Student: The target is a helix-turn-helix domain-containing protein from Desulfovibrionaceae.

Target sequence: MSTLGERIKLARGTDSQEAFSRILGIGKGSLGVYERNENLPNTDVILKICSKTGVRLEWLLTGAGPMCPQESCTPGMEEARGQAGPAEAPERPGAAAEKCPYCARLENRLEIRLDRLEEERRELSSENRRLWKENAELCERCAHYEERKRQRVMPLTGGKAGCVSR

Starting minibinder: SSFLKDSSSYDFLSDPKSFELLSEKEQILFIQLVLDLINLKEDETVDSIVKKFKKRFEKKVGDKELPQLMIDIAKSMYDKYLENKKKNQ

In silico complex, binder last:
Amino acid sequence: MSTLGERIKLARGTDSQEAFSRILGIGKGSLGVYERNENLPNTDVILKICSKTGVRLEWLLTGAGPMCPQESCTPGMEEARGQAGPAEAPERPGAAAEKCPYCARLENRLEIRLDRLEEERRELSSENRRLWKENAELCERCAHYEERKRQRVMPLTGGKAGCVSR
Amino acid sequence: SSFLKDSSSYDFLSDPKSFELLSEKEQILFIQLVLDLINLKEDETVDSIVKKFKKRFEKKVGDKELPQLMIDIAKSMYDKYLENKKKNQ
């Protein structure tokens, strides 16, 4: 049976309290108080512990489930993608997700992020096309300058009072 | 499993992308809700904590539907916490 303070100590791992408190941006005494369950950390501290150590928030808060996420990056031979996944997952369409307001809100936030990224991509593509067009125009101007340089010899008539021209 | 209907139920805390989609304000409010439930005092009830959370969430974020889902998730976590506490006695 672990307390929140004991789970914070586990999340700290091999770091000293001083080193870990510096990572979290809190006082060493405060960290010690939290680990001894003498005071509750505020929510900012909880978030920092999760972000700095990678432990699961549910585990930290409740002790339930694994301490670390399941992202042991199985090298690209993850049969779970081929085995556990496709056939079973697809047959439950999004009907259940439609009933869940949280899922709908998350889907909306994902759509907003995708729309924003797509707009940014479109803007970059437009700028890329503009730069290519500008580059092509500059190349054309360079070619014309080279033709003018060759033709300047032909217009060179008469006295040329030291007209050293290009 | 990826569906909300599986027996492990959709748990946005075990899906880091779902929690990351919350704003920092929403994340802080959710963590405070769970902490308040786990450290429920003698003069508090689950309902009093939930009522306080809804008021703060609506004031800071202005969304009424998201708080109810967060409440449901936090109650589920609280139930798991109580079960783990009982199992470890």

Tutor: Every structure and binding outcome we discuss is computed, not measured.

Student: How does mutating the binder's Leu35 to Arg alter the interaction?

Tutor: The predicted interaction is greatly diminished. Leu35, in the binder's second helix, rests against the target's Leu61, and with Arg no reliable bound arrangement emerges. A long, charged side chain probably suits this hydrophobic spot poorly.

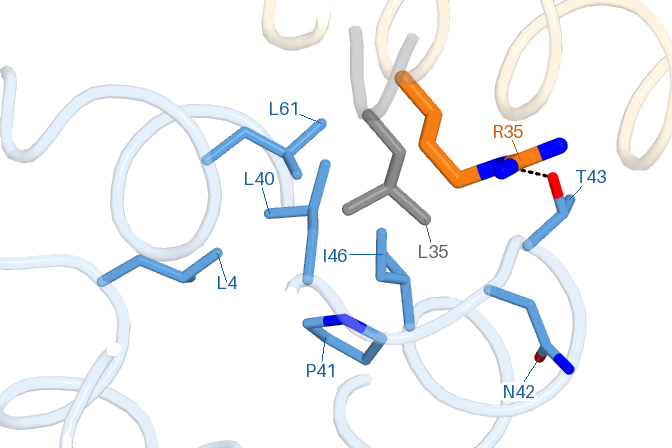
Leu35 to Arg near target Leu40, Thr43, Ile46 and Leu61, with the old side chain gray, the new one orange and target residues blue. Each close-up shows one of several predicted models, with close polar atoms joined by dashes; the text counts only contacts that most of the models share.

Student: Would a variant with Pro16 to Tyr and Gln32 to Leu be preferred over the parent?

Tutor: No, the parent is predicted to bind far better. Pro16, in the first helix, has no consistent target contact, while Gln32, in the second, touches the target's Thr43. The variant cannot be placed reliably, and either mutation could be responsible.

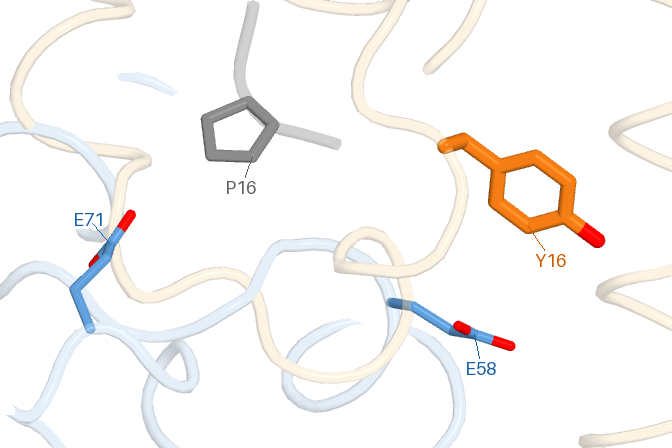
Pro16 to Tyr, overlaid on the parent's pose, with target Glu58 and Glu71.

Student: Do Ile38 to Gln and Asp63 to His leave binding better or worse?

Tutor: Far worse in the prediction, again with no dependable pose. Ile38 lies against the target's Leu61, and Asp63, in a loop, forms a salt bridge with the target's Arg105. Both a hydrophobic contact and a charge pair are at stake, and their effects cannot be separated.

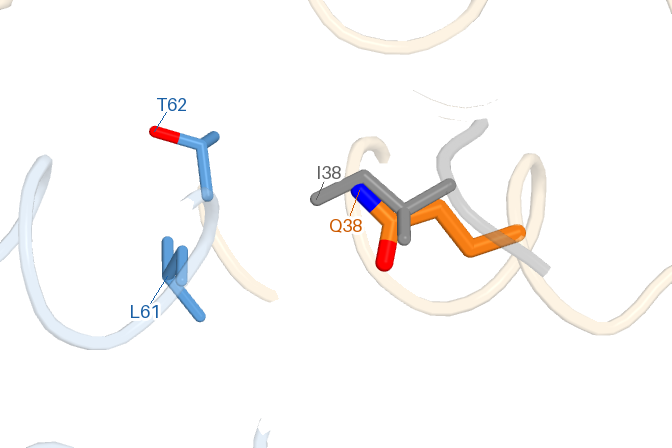
Ile38 to Gln, with target Leu61 and Thr62.

Student: Does Ile28 to Lys reduce affinity?

Tutor: No, predicted affinity increases, and this variant becomes the parent. Ile28, in the second helix, touches the target's Thr43. Lys keeps that contact, reaches the target's Leu47 and forms a salt bridge with its Asp44. The pose shifts, and binder Met77 meets target Leu61. Lysine plausibly fits because its carbon stem can lie along the surface while its tip pairs with the acid.

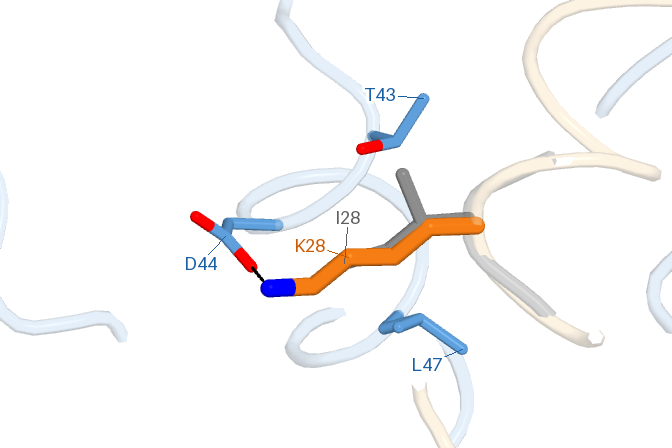
Ile28 to Lys, with the old binder overlaid on the new pose beside target Thr43, Asp44 and Leu47.

Student: What does Glu65 to Asp do to the interaction?

Tutor: It leaves the predicted interaction essentially unaltered, so the parent stays. Glu65, in the fourth helix, has no regular partner, whereas Asp forms a salt bridge with the target's Arg105. Binder Leu66 also reaches target Arg109. Added contacts need not bring a gain.

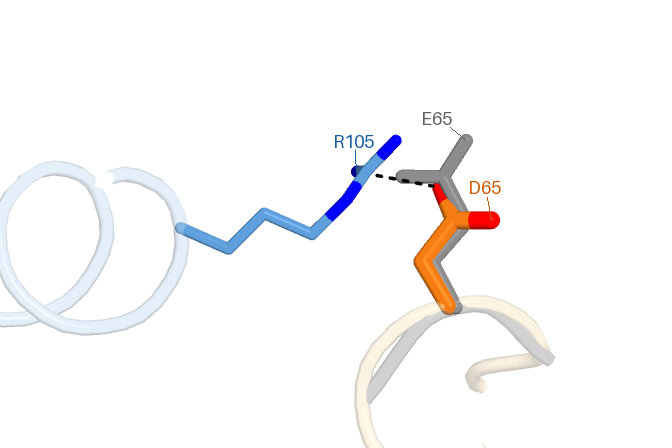
Glu65 to Asp, with the old binder overlaid on the new pose beside target Arg105.

Student: Would Phe19 to Tyr with Ile31 to Val be preferred?

Tutor: No, neither design is predicted to bind better, and the parent remains. In the first helix, Tyr19 keeps phenylalanine's contacts with the target's Leu47 and Leu57. In the second, Val31 still touches those leucines, Thr43 and Ile46. These conservative swaps seem tolerated, although binder Lys28 loses target Leu47 and binder Met77 loses target Leu61.

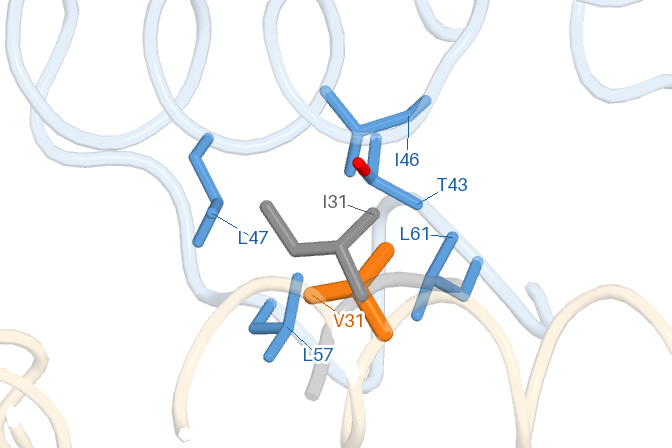
Ile31 to Val, with target Thr43, Ile46, Leu47, Leu57 and Leu61.

Student: Is binding better or worse with Ser14 to Leu and Ile73 to Thr?

Tutor: Better, by the prediction, and both are carried forward. Ser14, in a loop, only grazes the target's Arg56, while Leu settles against its Glu58. Position 73, in the fourth helix, has no stable contact in either parent or variant, though binder Glu65 gains target Tyr102. The larger nonpolar surface of Leu14 may help, but neither mutation is tested alone.

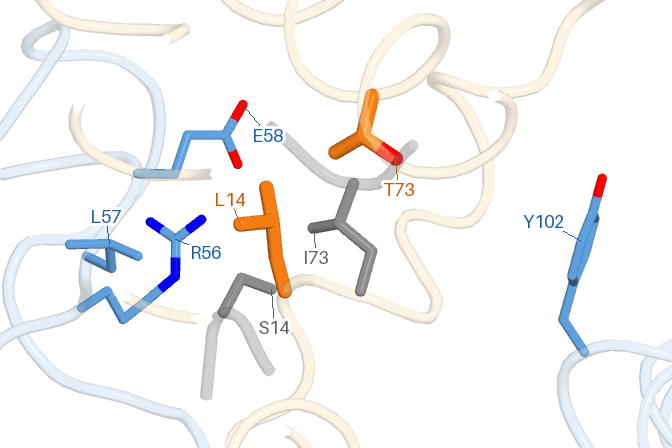
Ser14 to Leu and Ile73 to Thr, with target Arg56, Leu57, Glu58 and Tyr102.

Student: Do Phe12 to Leu and Lys28 to Ile lower affinity?

Tutor: Yes, computed affinity falls, so both are dropped. The loop residue Phe12 lies against the target's Cys103 and Leu106, whereas Leu touches Tyr102 instead. Ile28 retains target Thr43 but gives up Leu47 and the Asp44 salt bridge. Undoing the earlier gain at 28 probably costs something, and losing the aromatic ring may too.

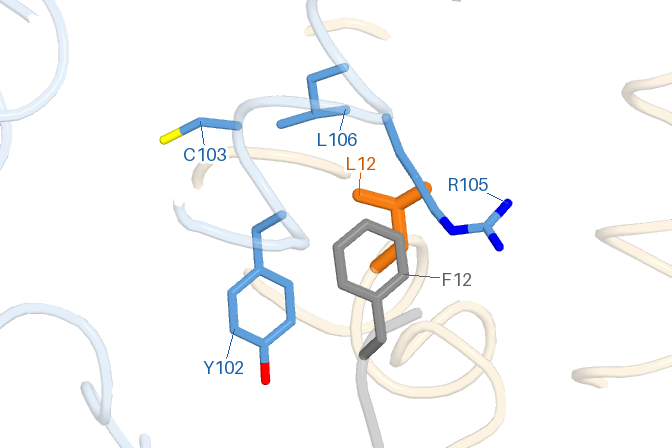
Phe12 to Leu, with target Tyr102, Cys103, Arg105 and Leu106.

Student: How do Asp6 to Ser and Leu33 to Phe affect the interaction?

Tutor: The modelled interaction is about the same, and neither is kept. Neither loop position 6 nor helical position 33 holds a target contact before or after. Binder Phe30 loses target Leu57, at no evident cost.

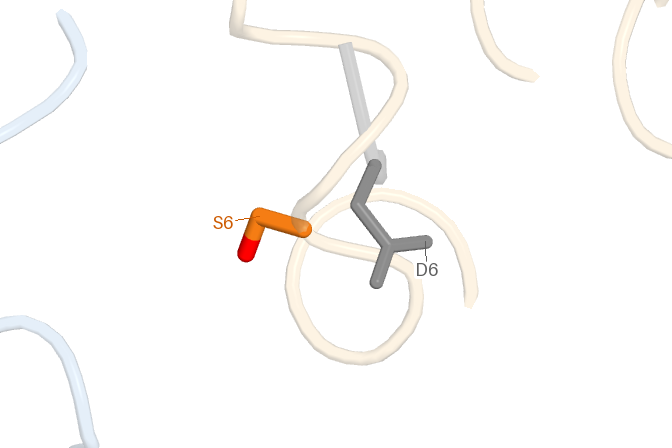
Asp6 to Ser, with the old binder overlaid on the new pose and no target residue close enough to draw.

Student: Would Ile31 to Val alone be preferred over the parent?

Tutor: No, they are predicted to bind about equally, so Ile stays. The smaller Val no longer reaches the target's Leu61 but keeps Thr43, Ile46, Leu47 and Leu57. This patch apparently accepts either branched hydrophobic residue.

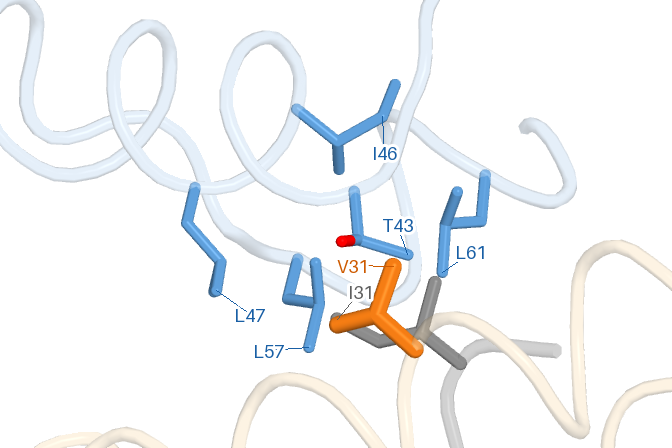
Ile31 to Val, with target Thr43, Ile46, Leu47, Leu57 and Leu61.

Student: Do Asp43 to Gly and Leu69 to Ala make the binder better or worse?

Tutor: Neither; predicted binding is about equal, and the parent stands. The binder's loop position 43 has no lasting target contact with either residue. In the fourth helix, Ala69 still touches the target's Tyr102 as Leu does, suggesting that bulk is not essential there.

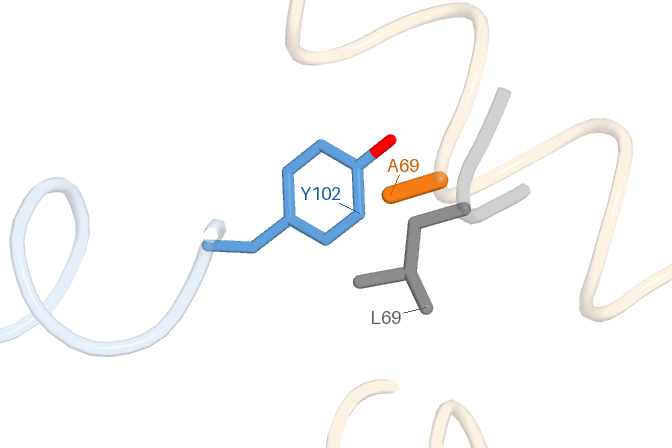
Leu69 to Ala, with target Tyr102.

Student: Do Asp15 to Met and Lys28 to Tyr reduce affinity?

Tutor: Yes, predicted affinity drops sharply, and both are discarded. Loop position 15 has no persistent contact either way. Tyr28 keeps the target's Thr43 but loses Leu47 and the Asp44 salt bridge. The pose shifts, and binder Gln27 also loses target Leu47. A bulky, uncharged ring at 28 is the likelier cause, though Met15 cannot be cleared.

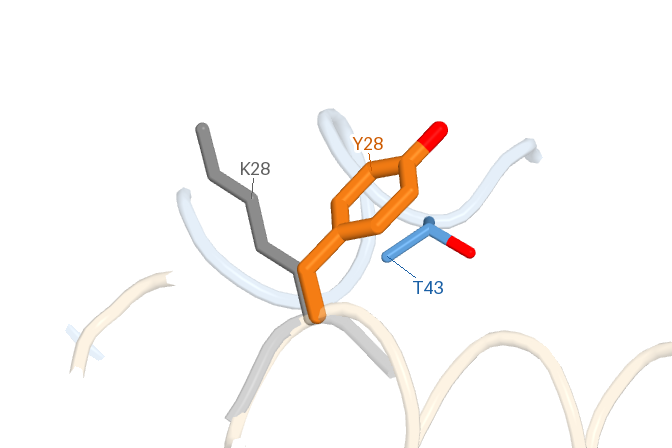
Lys28 to Tyr, with the old binder overlaid on the new pose beside target Thr43.

Student: How does Ile31 to Val with Lys80 to Arg change the interaction?

Tutor: The predicted interaction is enhanced, making this the new parent. Val31 keeps all of isoleucine's target partners this time. In the fourth helix, Arg80 preserves lysine's salt bridge with the target's Glu58 and also lies against that residue. Since Val31 alone is neutral in the same parent, Arg80 probably supplies the gain, perhaps through its broad, flat charged group.

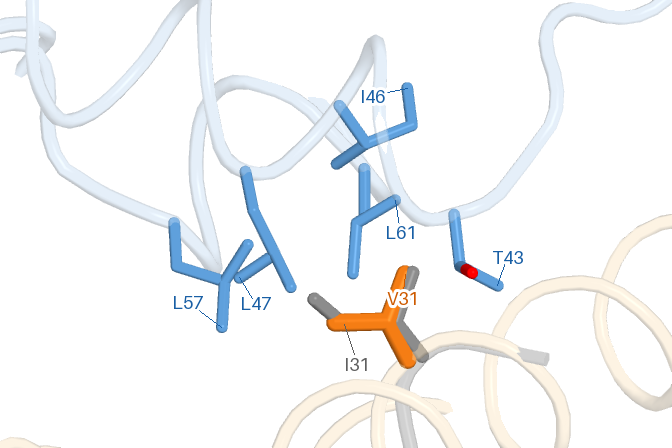
Ile31 to Val, with target Thr43, Ile46, Leu47, Leu57 and Leu61.

Student: Would the Lys5 to Ser variant be preferred?

Tutor: No, neither has a predicted advantage, so Lys stays. This loop position near the binder's N terminus makes no sustained target contact with either side chain.

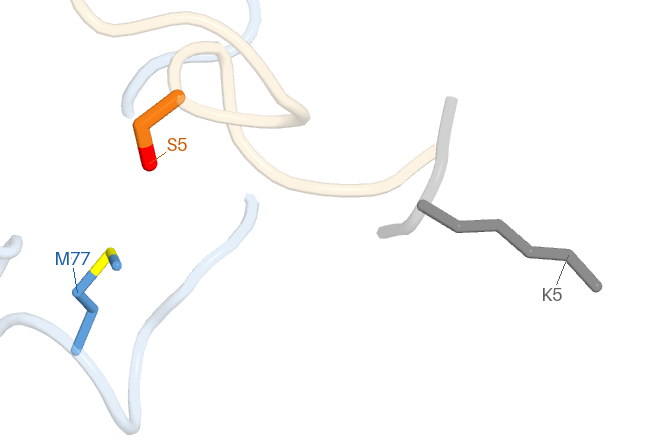
Lys5 to Ser, with the old binder overlaid on the new pose beside target Met77.

Student: Does Phe19 to Asp leave binding better or worse?

Tutor: Worse, as modelled, and Phe is retained. Its ring rests on the target's Leu47 and Leu57, while Asp holds neither. The pose shifts, and binder Leu14 loses target Glu58. Binder Asp11 gains a salt bridge with target Arg56, and binder Glu20 a backbone hydrogen bond with target Arg113, but these do not compensate. Given the earlier tolerance of Tyr, the leucines seem to favor a ring over a small charged group.

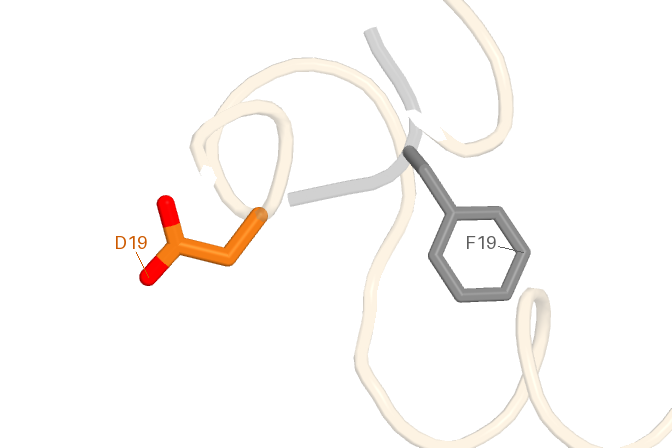
Phe19 to Asp, with the old binder overlaid on the new pose and no target residue close enough to draw.

Student: Do Leu21 to Ser and Arg80 to Lys reduce affinity?

Tutor: Yes, affinity is predicted to decrease, so the parent stays. Leu21, in the first helix, touches the target's Leu110, a contact Ser loses. Lys80 keeps the salt bridge with target Glu58 but otherwise leans on Ala64 instead. The pose shifts, and binder Phe12 loses target Cys103. Both mutations may contribute.

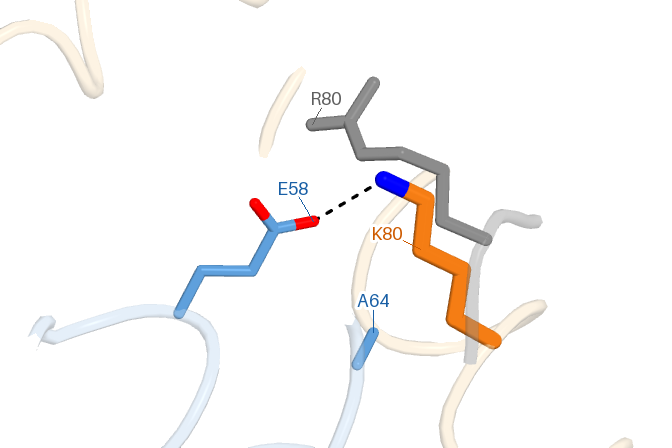
Arg80 to Lys, with target Glu58 and Ala64.

Student: How does Asp47 to Glu alter the interaction?

Tutor: The computed interaction is practically unaltered, and Asp remains. This position in the binder's third helix keeps its charge and engages the target with neither residue.

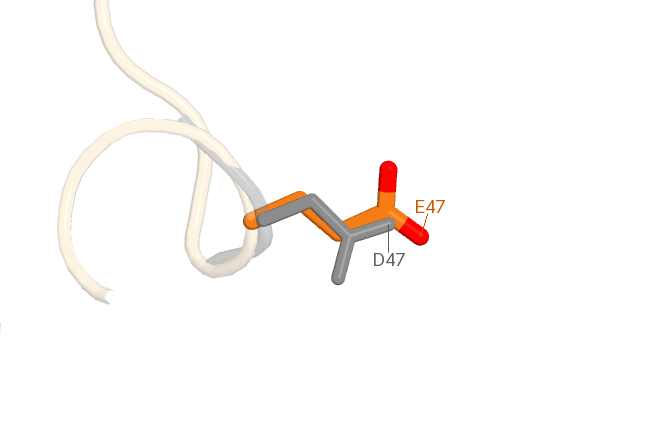
Asp47 to Glu, with no target residue close enough to draw.

Student: Which design is best overall?

Tutor: The one combining Ser14 to Leu, Ile28 to Lys, Ile31 to Val, Ile73 to Thr and Lys80 to Arg. It is predicted to bind far better than the start, with a confidently modelled interface.

Its sequence: SSFLKDSSSYDFLLDPKSFELLSEKEQKLFVQLVLDLINLKEDETVDSIVKKFKKRFEKKVGDKELPQLMIDTAKSMYDRYLENKKKNQ

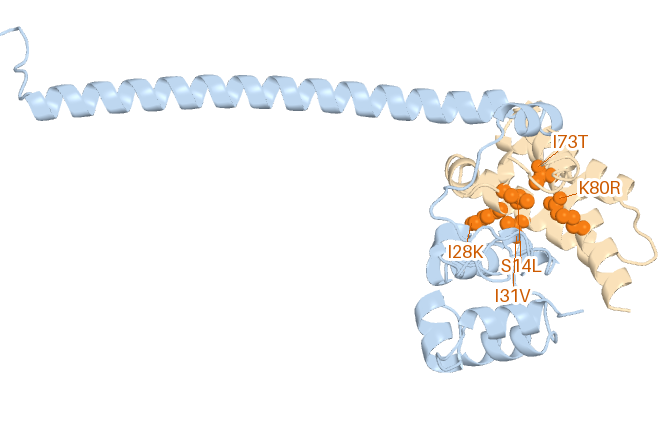
The final complex, with the target pale blue, the binder pale orange and side chains that differ from the start as orange spheres.

Student: What does this target want from a binder?

Tutor: The predictions favor hydrophobic cover for the target's Ile46, Leu47, Leu57 and Leu61: an aromatic ring at binder position 19, Ile or Val at 31, and Leu at 35. Around that patch, they favor positive side chains facing the target's acids, with Lys28 at Asp44 and Arg80 at Glu58.

Less certainly, because these positions change only in pairs, they favor binder Leu14 beside target Glu58, and binder Phe12 and Leu21 against the target's Cys103, Leu106 and Leu110. The same caution applies to keeping binder Gln32, Ile38 and Asp63. Swaps without target contact, such as those at 5 and 47, gain nothing predicted. Above all, the predictions favor avoiding Asp at 19, Arg at 35 and the loss of the positive charge at 28.